The binder, a nanobody, covers a patch of β-strands and neighboring loops on a DUF3224 domain-containing protein from Saccharophagus degradans. All structures here are computed, and every verdict on binding comes from a prediction rather than a measurement.

Target: MQIKGTFNVSQWQETTHVEAPRKMSSAKVQYQLAGDIEGVTDIVYAMCYLSESQAVFQGVHQVSAIINGKKGTFAMLENGEFIAPATSGTWQIVKGSGTEELTNIAGEGTFKAEHGGEMKYELNIRV

Starting binder: QVQLQESGGGLVQTGGSLRLSCKASGRTSRIKINAWSRQAPGKQREFVASIRKSFGIAYYSGSVKGRFTVSRDNAKETVYLQMNDLKPEDSAVYYCAARDDDDWDPLSDDYDYWGRGTQVTVSS

Predicted starting complex, target first:
């Protein structure tokens, strides 16, 4: 089952742990999810800045959502990169993390964000 | 110290387009987040759009989402606001702002540096 939509940042709290030679930080981030996923995701990121125009990052999501009328929560692993001007990466649902009507949710997908533009996701899920 | 200077305001008809610019000078490496706010006569200043210098992630108020686009040219230290499908309600003084902190509340009006503003007038 393919699902897609958009997401928007609603919170971003970042802490630098290493200033040089490559900046390393963590961030507590929240996105509002729209489209086929209706909900919120809370994320903790670890980020390494290779330059002002290039970074790599990983995150763990706690998603609270309604998907196709089914309500529940699940975790996702995120792996991503910023290569100016764009950000992109992957989302992978953590097997066994689903709750309520999403108990058996599984799947994976991608996201992308263009400079100043929409942030979009596409997932292939099993519920 | 960071100085911000807006330009590109003017008179435009309903349905038209306008592009605002905000050039930063001084210690611009301290800028983490840029924003646009606006203030109409007799009203409080309201958030329009913001963009992170890192990642280029932007956020828009509900009233402008889908019509306005914020962007940065990092080489020129310039922030833009492309305004399309303009309405009389968009008439205001538009202010450029900047924040020297990676903490980001996209809806916040809590910025460290502000420009002088540029007038946008949308006629019927």
């Amino acid at each position: 089952m393919q699902i897609k939509g958009t997401f928007n940042v609603s919170q971003w709290q970042e802490t630098t742990h290493v200033e040089a030679p490559r900046k390393m930080s963590s961030a507590k981030v929240q996105y509002q999810l729209a489209g086929d996923i209706e909900g919120v995701t809370d994320i903790v990121y670890a980020m390494c800045y290779l330059s002002e125009s290039q970074a790599v990052f990983q995150g763990v999501h706690q998603v609270s959502a309604i998907i196709n009328g089914k309500k529940g929560t699940f975790a996702m692993l995120e792996n991503g990169e910023f290569i100016a001007p764009a950000t992109s990466g992957t989302w992978q649902i953590v097997k066994g993390s689903g709750t309520e009507e999403l108990t058996n949710i599984a799947g994976e997908g991608t996201f992308k964000a263009e400079h100043g533009g929409e942030m979009k996701y596409e997932l292939n899920i099993r519920v | 110290q960071v100085q911000l200077q807006e330009s590109g305001g003017g008179l435009v008809q309903t349905g038209g387009s306008l592009r605002l610019s905000c050039k930063a000078s001084g210690r611009t490496s301290r800028i983490k987040i840029n924003a646009w706010s606006r203030q109409a006569p007799g009203k409080q200043r309201e958030f329009v759009a913001s963009i992170r210098k890192s990642f280029g992630i932007a956020y828009y108020s509900g009233s402008v989402k889908g019509r306005f686009t914020v962007s940065r040219d990092n080489a020129k230290e310039t922030v833009y606001l492309q305004m399309n499908d303009l309405k009389p309600e968009d008439s205001a003084v538009y202010y450029c702002a900047a924040r020297d902190d990676d903490d980001w509340d996209p809806l916040s009006d809590d910025y460290d540096y502000w420009g002088r503003g540029t007038q946008v007038t949308v006629s019927s």

Numbering runs sequentially along each chain, not by an antibody scheme. Each variant edits the working design, the best so far. Residues belong to the binder unless marked as the target's.

## Variant 1

In CDR2, Ile51 rests on target His115, and Ile57 on target Val9, Trp12 and Met119. In CDR3, Asp102 pairs with target Lys23 but lies against like-charged target Glu14. Do Ile51Arg, Ile57Phe and Asp102Thr hurt binding?

Result: Yes, predicted binding suffers greatly, and the starting design stays. No reliable pose emerges. The larger CDR2 side chains may crowd the interface, but no single edit can be blamed.

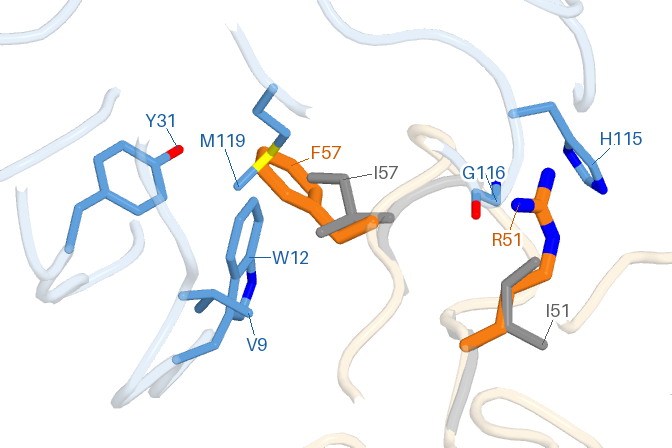
Ile57Phe and Ile51Arg laid onto the starting pose near target Val9, Trp12, His115 and Met119, with old side chains gray, new ones orange and target residues blue. These views use one predicted model apiece and draw its polar contacts as dashes; the text goes by what most predictions agree on, which may be fewer bonds.

## Variant 2

In CDR2, Arg52 touches target Trp12 and forms a salt bridge with target Glu14, while Ser54 grazes target Tyr49. CDR3's Asp103 touches target Gln13 and hydrogen-bonds to target Glu14's backbone. Any benefit from Arg52Met, Ser54Phe and Asp103Asn?

Result: Yes, a predicted benefit, and this becomes the working design. Met52 keeps only the tryptophan contact, Asn103 keeps both of its contacts, and Phe54 spreads across target Tyr49, Glu52, Ala55 and Phe82. Covering this partly aromatic patch may outweigh the lost salt bridge.

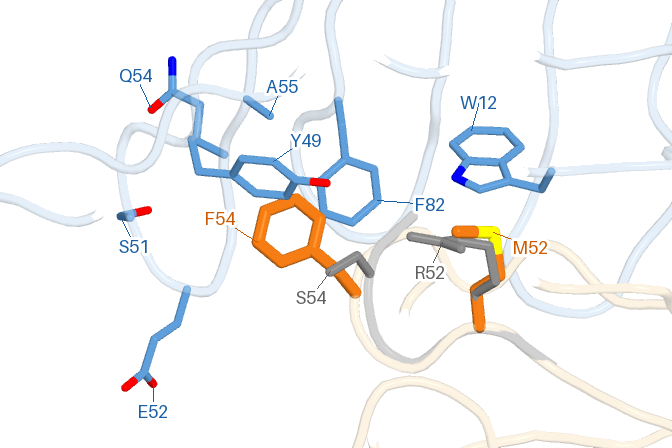
Ser54Phe and Arg52Met near target Trp12, Tyr49, Ala55 and Phe82.

## Variant 3

Phe54 covers that patch, and CDR3's Pro106 lies against target Val9 and Ser10. Are Phe54Tyr and Pro106Arg expected to increase affinity?

Result: No, a decrease is expected, so neither is kept. Tyr54 loses target Ala55. Arg106 gains a backbone hydrogen bond with target Ser10 but leaves target Val9. Losing either nonpolar contact could be costly.

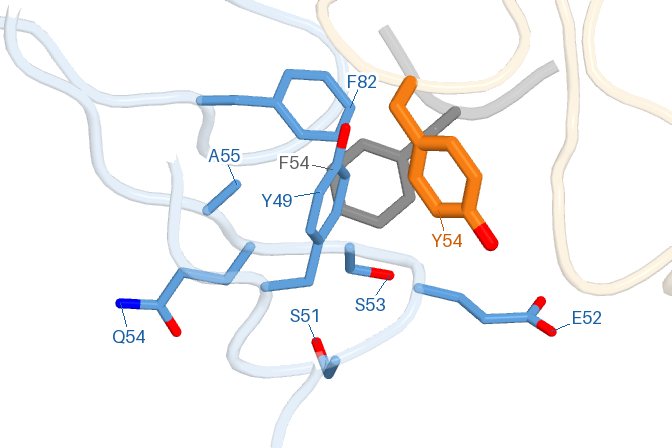
Phe54Tyr near target Tyr49, Glu52, Ala55 and Phe82.

## Variant 4

Near Phe54, Gly56 shares a backbone hydrogen bond with target Gly116. CDR3's Trp104 contacts target Val9 and Trp12, bonding to the latter's backbone. Do Phe54Tyr, Gly56Lys and Trp104Phe make the binder less effective?

Result: Yes, far less effective in the prediction, and all are dropped. No pose is trustworthy. Tyr54 allowed one before, which suggests trouble from crowding at 56 or the smaller ring at 104.

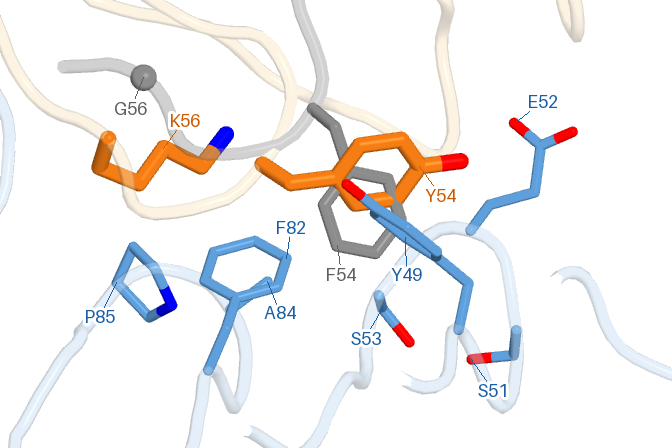
Phe54Tyr and Gly56Lys near target Tyr49, Phe82 and Pro85.

## Variant 5

Asp102 sits by target Glu14 and Lys23, while CDR3's Asp105 has no stable contact. Do Asp102Glu and Asp105Ile hurt binding?

Result: No, they are predicted to help, and both carry forward. Glu102 keeps the same partners, and Ile105 only brushes target Ser10. The contacts explain little, though shedding a negative charge may matter.

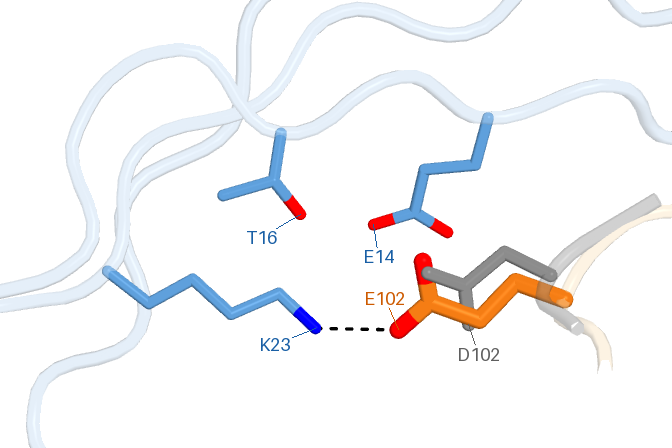
Asp102Glu near target Glu14, Thr16 and Lys23.

## Variant 6

Ile51 touches target His115, Ile105 brushes target Ser10, and Phe54's patch now includes target Gln54. Any benefit from Ile51Thr, Phe54Asp and Ile105Leu?

Result: None. They are a large predicted liability and are discarded. The binder has no dependable pose, perhaps because two nonpolar CDR2 side chains become smaller and polar at once.

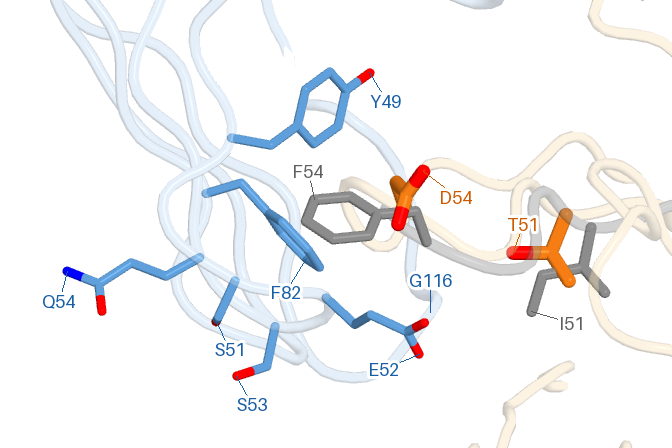
Phe54Asp and Ile51Thr near target Tyr49, Phe82 and Gly116.

## Variant 7

Phe54 covers its patch, Asn103 bonds to target Glu14's backbone, and Ile105 skims target Ser10. Are the reversions Phe54Ser, Asn103Asp and Ile105Asp expected to increase affinity?

Result: No, a large decrease is expected, and the working design stands. Ser54 only grazes target Tyr49, Asp103 trades its hydrogen bond for contact with target Gln13, and Asp105 still skims target Ser10. Lost packing and added negative charge are both plausible causes.

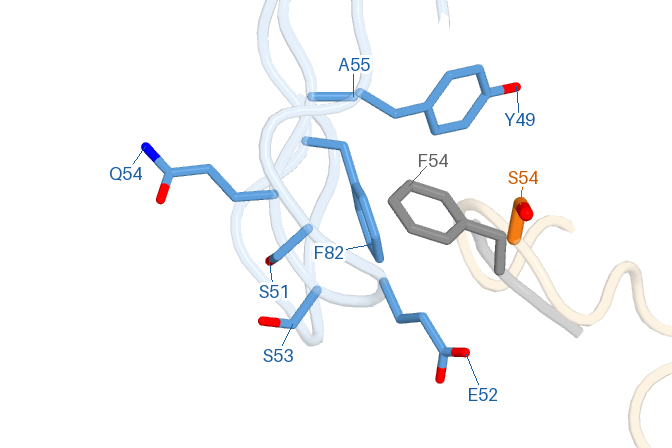
Phe54Ser near target Tyr49, Ala55 and Phe82.

## Variant 8

Met52 lies on target Trp12, Glu102 on target Glu14 and Lys23, and Asn103 by target Glu14's backbone. Do Met52Arg, Glu102Asp and Asn103Asp make the binder less effective?

Result: Yes, much less effective by prediction, so none is kept. Arg52 regains its salt bridge with target Glu14, Lys53 gains one with target Glu52, and both aspartates keep their predecessors' contacts. Phe54 loses target Ala55, but the contacts hardly explain so large a drop.

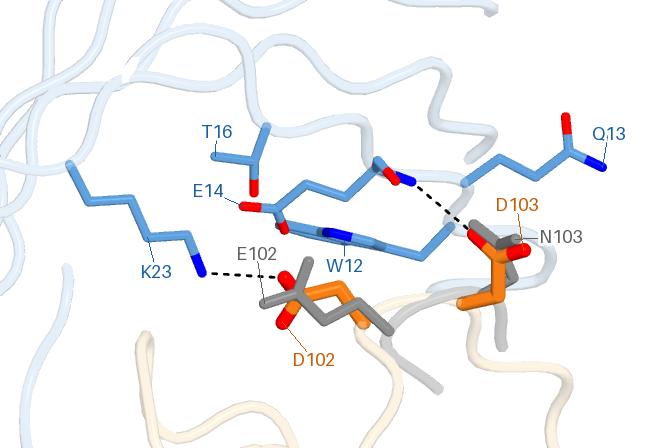
Glu102Asp and Asn103Asp near target Gln13, Glu14 and Lys23.

## Variant 9

In CDR3, Arg99 and Leu107 make no lasting target contact, while Glu102 is attracted by target Lys23 and repelled by target Glu14. Do Arg99Lys, Glu102Asn and Leu107Glu hurt binding?

Result: No, predicted binding improves, and all three join the working design. Asn102 stays against target Glu14 without either charge interaction, Asn103 loses its hydrogen bond, and Lys99 and Glu107 remain uninvolved. Relieving the repulsion may be worth the salt bridge, though that edit is not isolated.

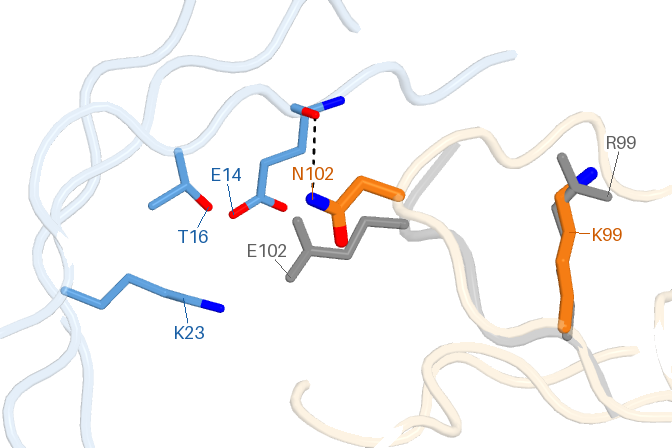
Glu102Asn and Arg99Lys, with target Glu14, Thr16 and Lys23.

## Variant 10

Phe54 covers the patch around target Tyr49, while Asn103 and Ile105 lightly touch the target strand from Ser10 to Glu14. Any benefit from Phe54Pro, Asn103Asp and Ile105Asp?

Result: None. The predicted loss is large, and the edits are dropped. No credible pose remains. Proline may distort CDR2, and both aspartates also appeared in an earlier losing variant.

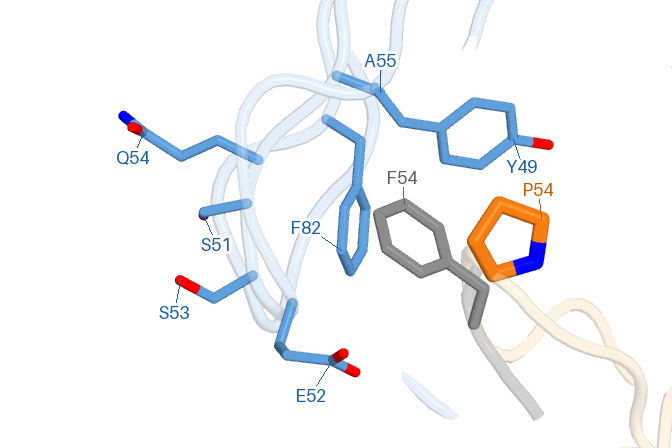
Phe54Pro laid onto the working design's pose near target Tyr49, Ala55 and Phe82.

## Variant 11

CDR2's Phe55 nestles among target Trp12, Met47, Tyr49, Phe57 and Phe82. Ile105 brushes target Ser10 and Gln11. Are Phe55Val and Ile105Glu expected to increase affinity?

Result: No, a steep decrease is expected, and neither is kept. Val55 retains only target Trp12 from that pocket, adding a backbone hydrogen bond to target Thr87. Glu105 grazes target Gln11. Valine probably underfills the pocket, though the new charge may contribute.

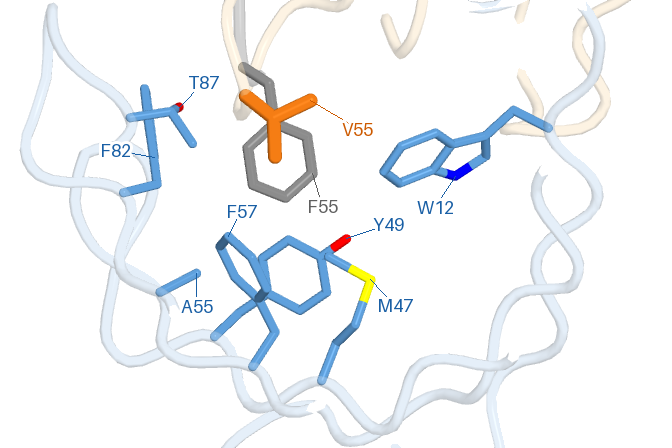
Phe55Val near target Trp12, Met47, Tyr49 and Phe82.

## Variant 12

Phe54 lies on target Tyr49 and its neighbors, and Trp104 on target Val9 and Trp12. Do Phe54Val and Trp104Asp make the binder less effective?

Result: Yes, they are predicted to make it far less effective and are discarded. The pose becomes uncertain. Two aromatic rings disappear, and aspartate likely suits tryptophan's nonpolar site poorly.

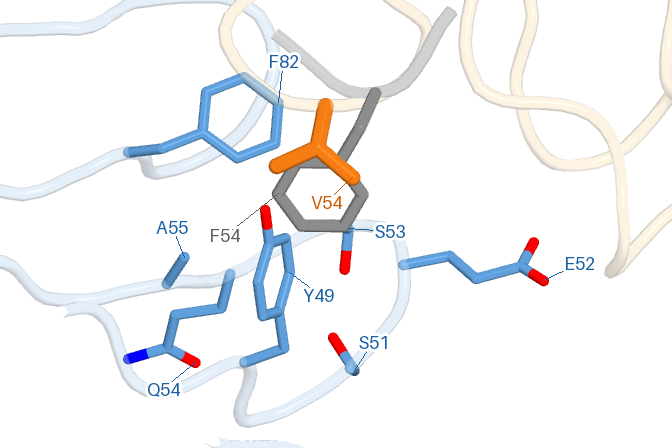
Phe54Val near target Tyr49, Ala55 and Phe82.

## Variant 13

Phe54 still touches target Tyr49, Glu52, Gln54, Ala55 and Phe82, while CDR2's Tyr59 touches target Asn8. Do Phe54Glu and Tyr59Leu hurt binding?

Result: No, they help in the prediction, giving a new working design. Glu54 lies against target Tyr49, hydrogen-bonds to it and forms a salt bridge with target Lys23. Leu59 keeps target Asn8. Elsewhere, Ala58 gains a backbone hydrogen bond with target Gly117, and Asn103 and Ile105 settle onto target Gln13 and Gln11. Glutamate's reach apparently lets polar bonds replace broad packing, though Leu59 may share the credit.

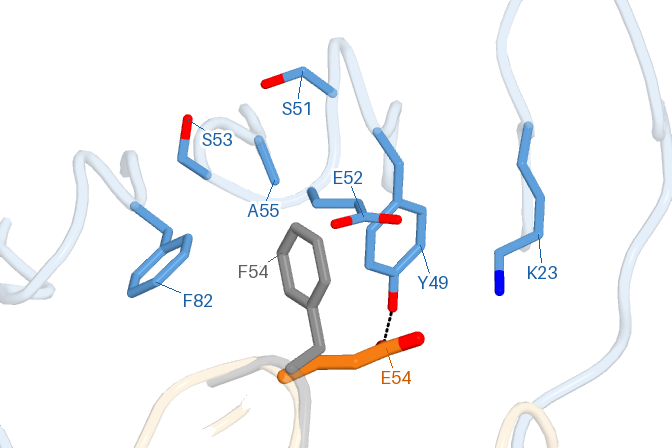
Phe54Glu near target Lys23, Tyr49 and Phe82.

## Variant 14

Phe55 contacts target Trp12, Met47, Tyr49, Ala55 and Phe82, and Leu59 touches target Asn8. Any benefit from Phe55Ile and Leu59Gln?

Result: None. Predicted binding falls sharply, and the working design stays. Ile55 keeps only target Trp12 and Phe82. New hydrogen bonds link Ile55 to target Thr87 and Gln59 to target Val9, but backbone bonds to target Gly116, Gly117 and Glu14 vanish. An underfilled pocket may shift the whole binder.

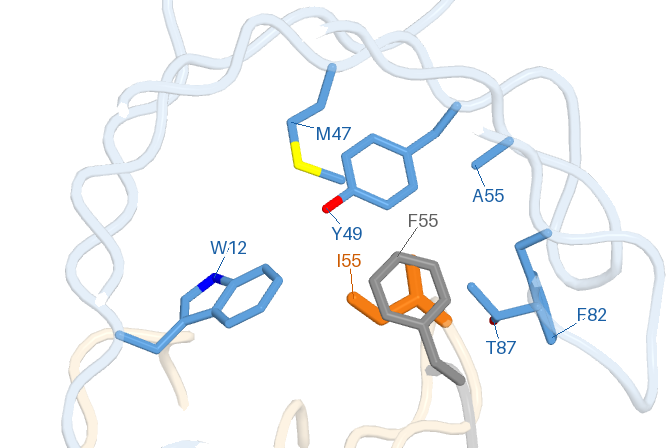
Phe55Ile near target Trp12, Met47, Tyr49 and Phe82.

## Variant 15

Asn102 touches target Glu14 and now shares a backbone hydrogen bond with it. Ile105 rests on target Gln11. Are Asn102Asp and Ile105Asp expected to increase affinity?

Result: No, a large decrease is expected, so both are dropped. Asp102 loses the hydrogen bond, and Asp105 merely brushes target Ser10. Added negative charge may unsettle CDR3 along this glutamate-bearing strand.

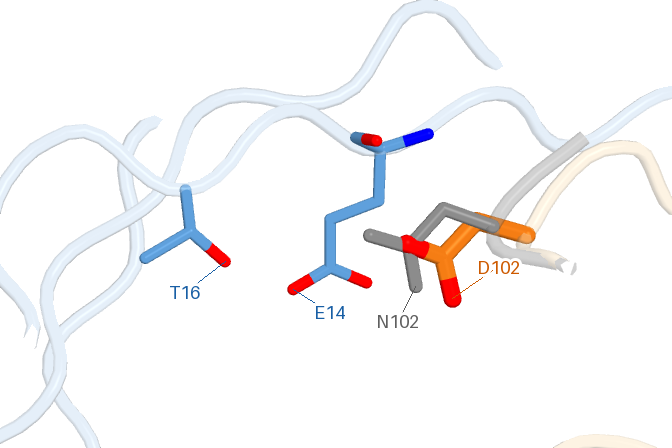
Asn102Asp near target Glu14 and Thr16.

## Variant 16

Glu54 links target Lys23 and Tyr49, and Ile105 touches target Gln11. Do Glu54Ser and Ile105Asp make the binder less effective?

Result: Yes, far less effective as modelled, and neither is kept. Ser54 only grazes target Tyr49, Asp105 only grazes target Ser10, and backbone bonds to target Gly117 and Glu14 disappear. Serine seems too short, but Ile105Asp also accompanied the previous loss.

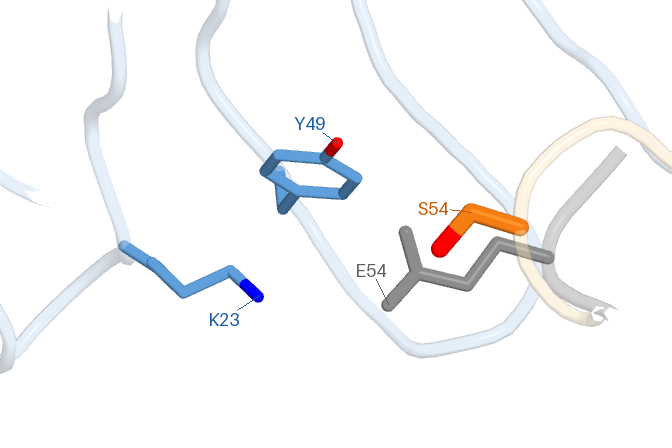
Glu54Ser near target Lys23 and Tyr49.

## Variant 17

Ile51 rests on target His115, and Gly56 bonds to target Gly116's backbone. Do Ile51Leu and Gly56Ala hurt binding?

Result: Yes, a large loss is predicted, and both are discarded. Both new residues touch target His115, but backbone bonds to target Gly116 and Gly117 are gone. Even a methyl group at 56 may hold the loops apart, although leucine could contribute.

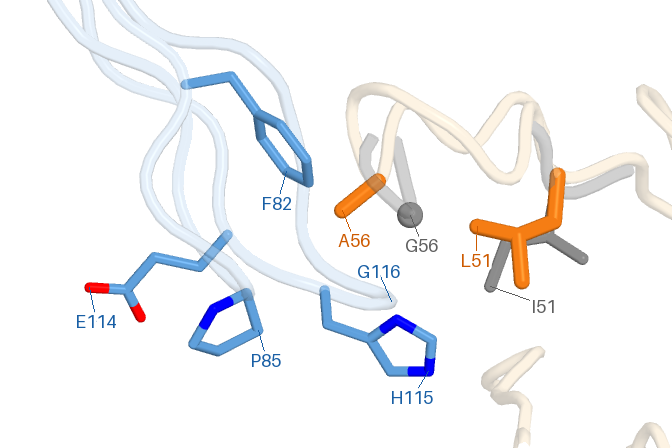
Gly56Ala and Ile51Leu near target His115 and Gly116.

## What the predictions favor

The best design is variant 13, with a confidently modelled interface and far better predicted binding than the start.

Final binder: QVQLQESGGGLVQTGGSLRLSCKASGRTSRIKINAWSRQAPGKQREFVASIMKEFGIALYSGSVKGRFTVSRDNAKETVYLQMNDLKPEDSAVYYCAAKDDNNWIPESDDYDYWGRGTQVTVSS

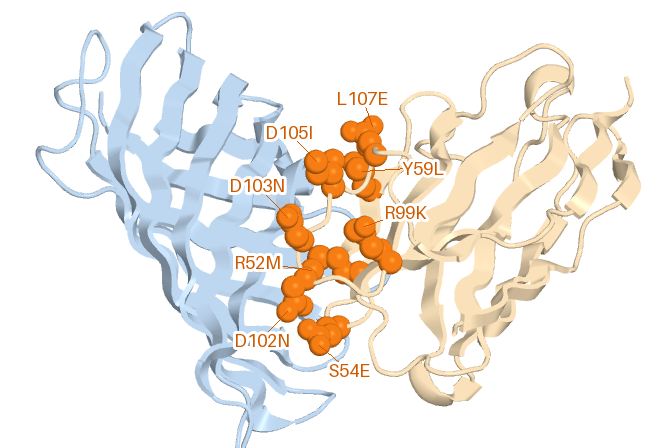
The final complex, target pale blue and binder pale orange, with side chains that differ from the start as orange spheres.

Edits always came in groups, so preferences at single positions are inferences. The predictions favor aromatic anchors: Phe55 in the pocket formed by target Trp12, Met47, Tyr49 and Phe82, and Trp104 on target Val9 and Trp12. Nonpolar Ile51, Met52, Ile57 and Pro106 support them. Gly56 and Ala58 bond backbone to backbone with target Gly116 and Gly117.

Position 54 fares best with a side chain that reaches its partners, either phenylalanine for packing or, in the best design, glutamate for target Lys23 and Tyr49. Along the target strand from Gln11 to Glu14, neutral Asn102, Asn103 and Ile105 are favored.

The predictions argue against acids at those three CDR3 positions, smaller residues at 55 or 104, short ones at 54 and any side chain at 56. An extra salt bridge or hydrogen bond is no guarantee of better predicted binding.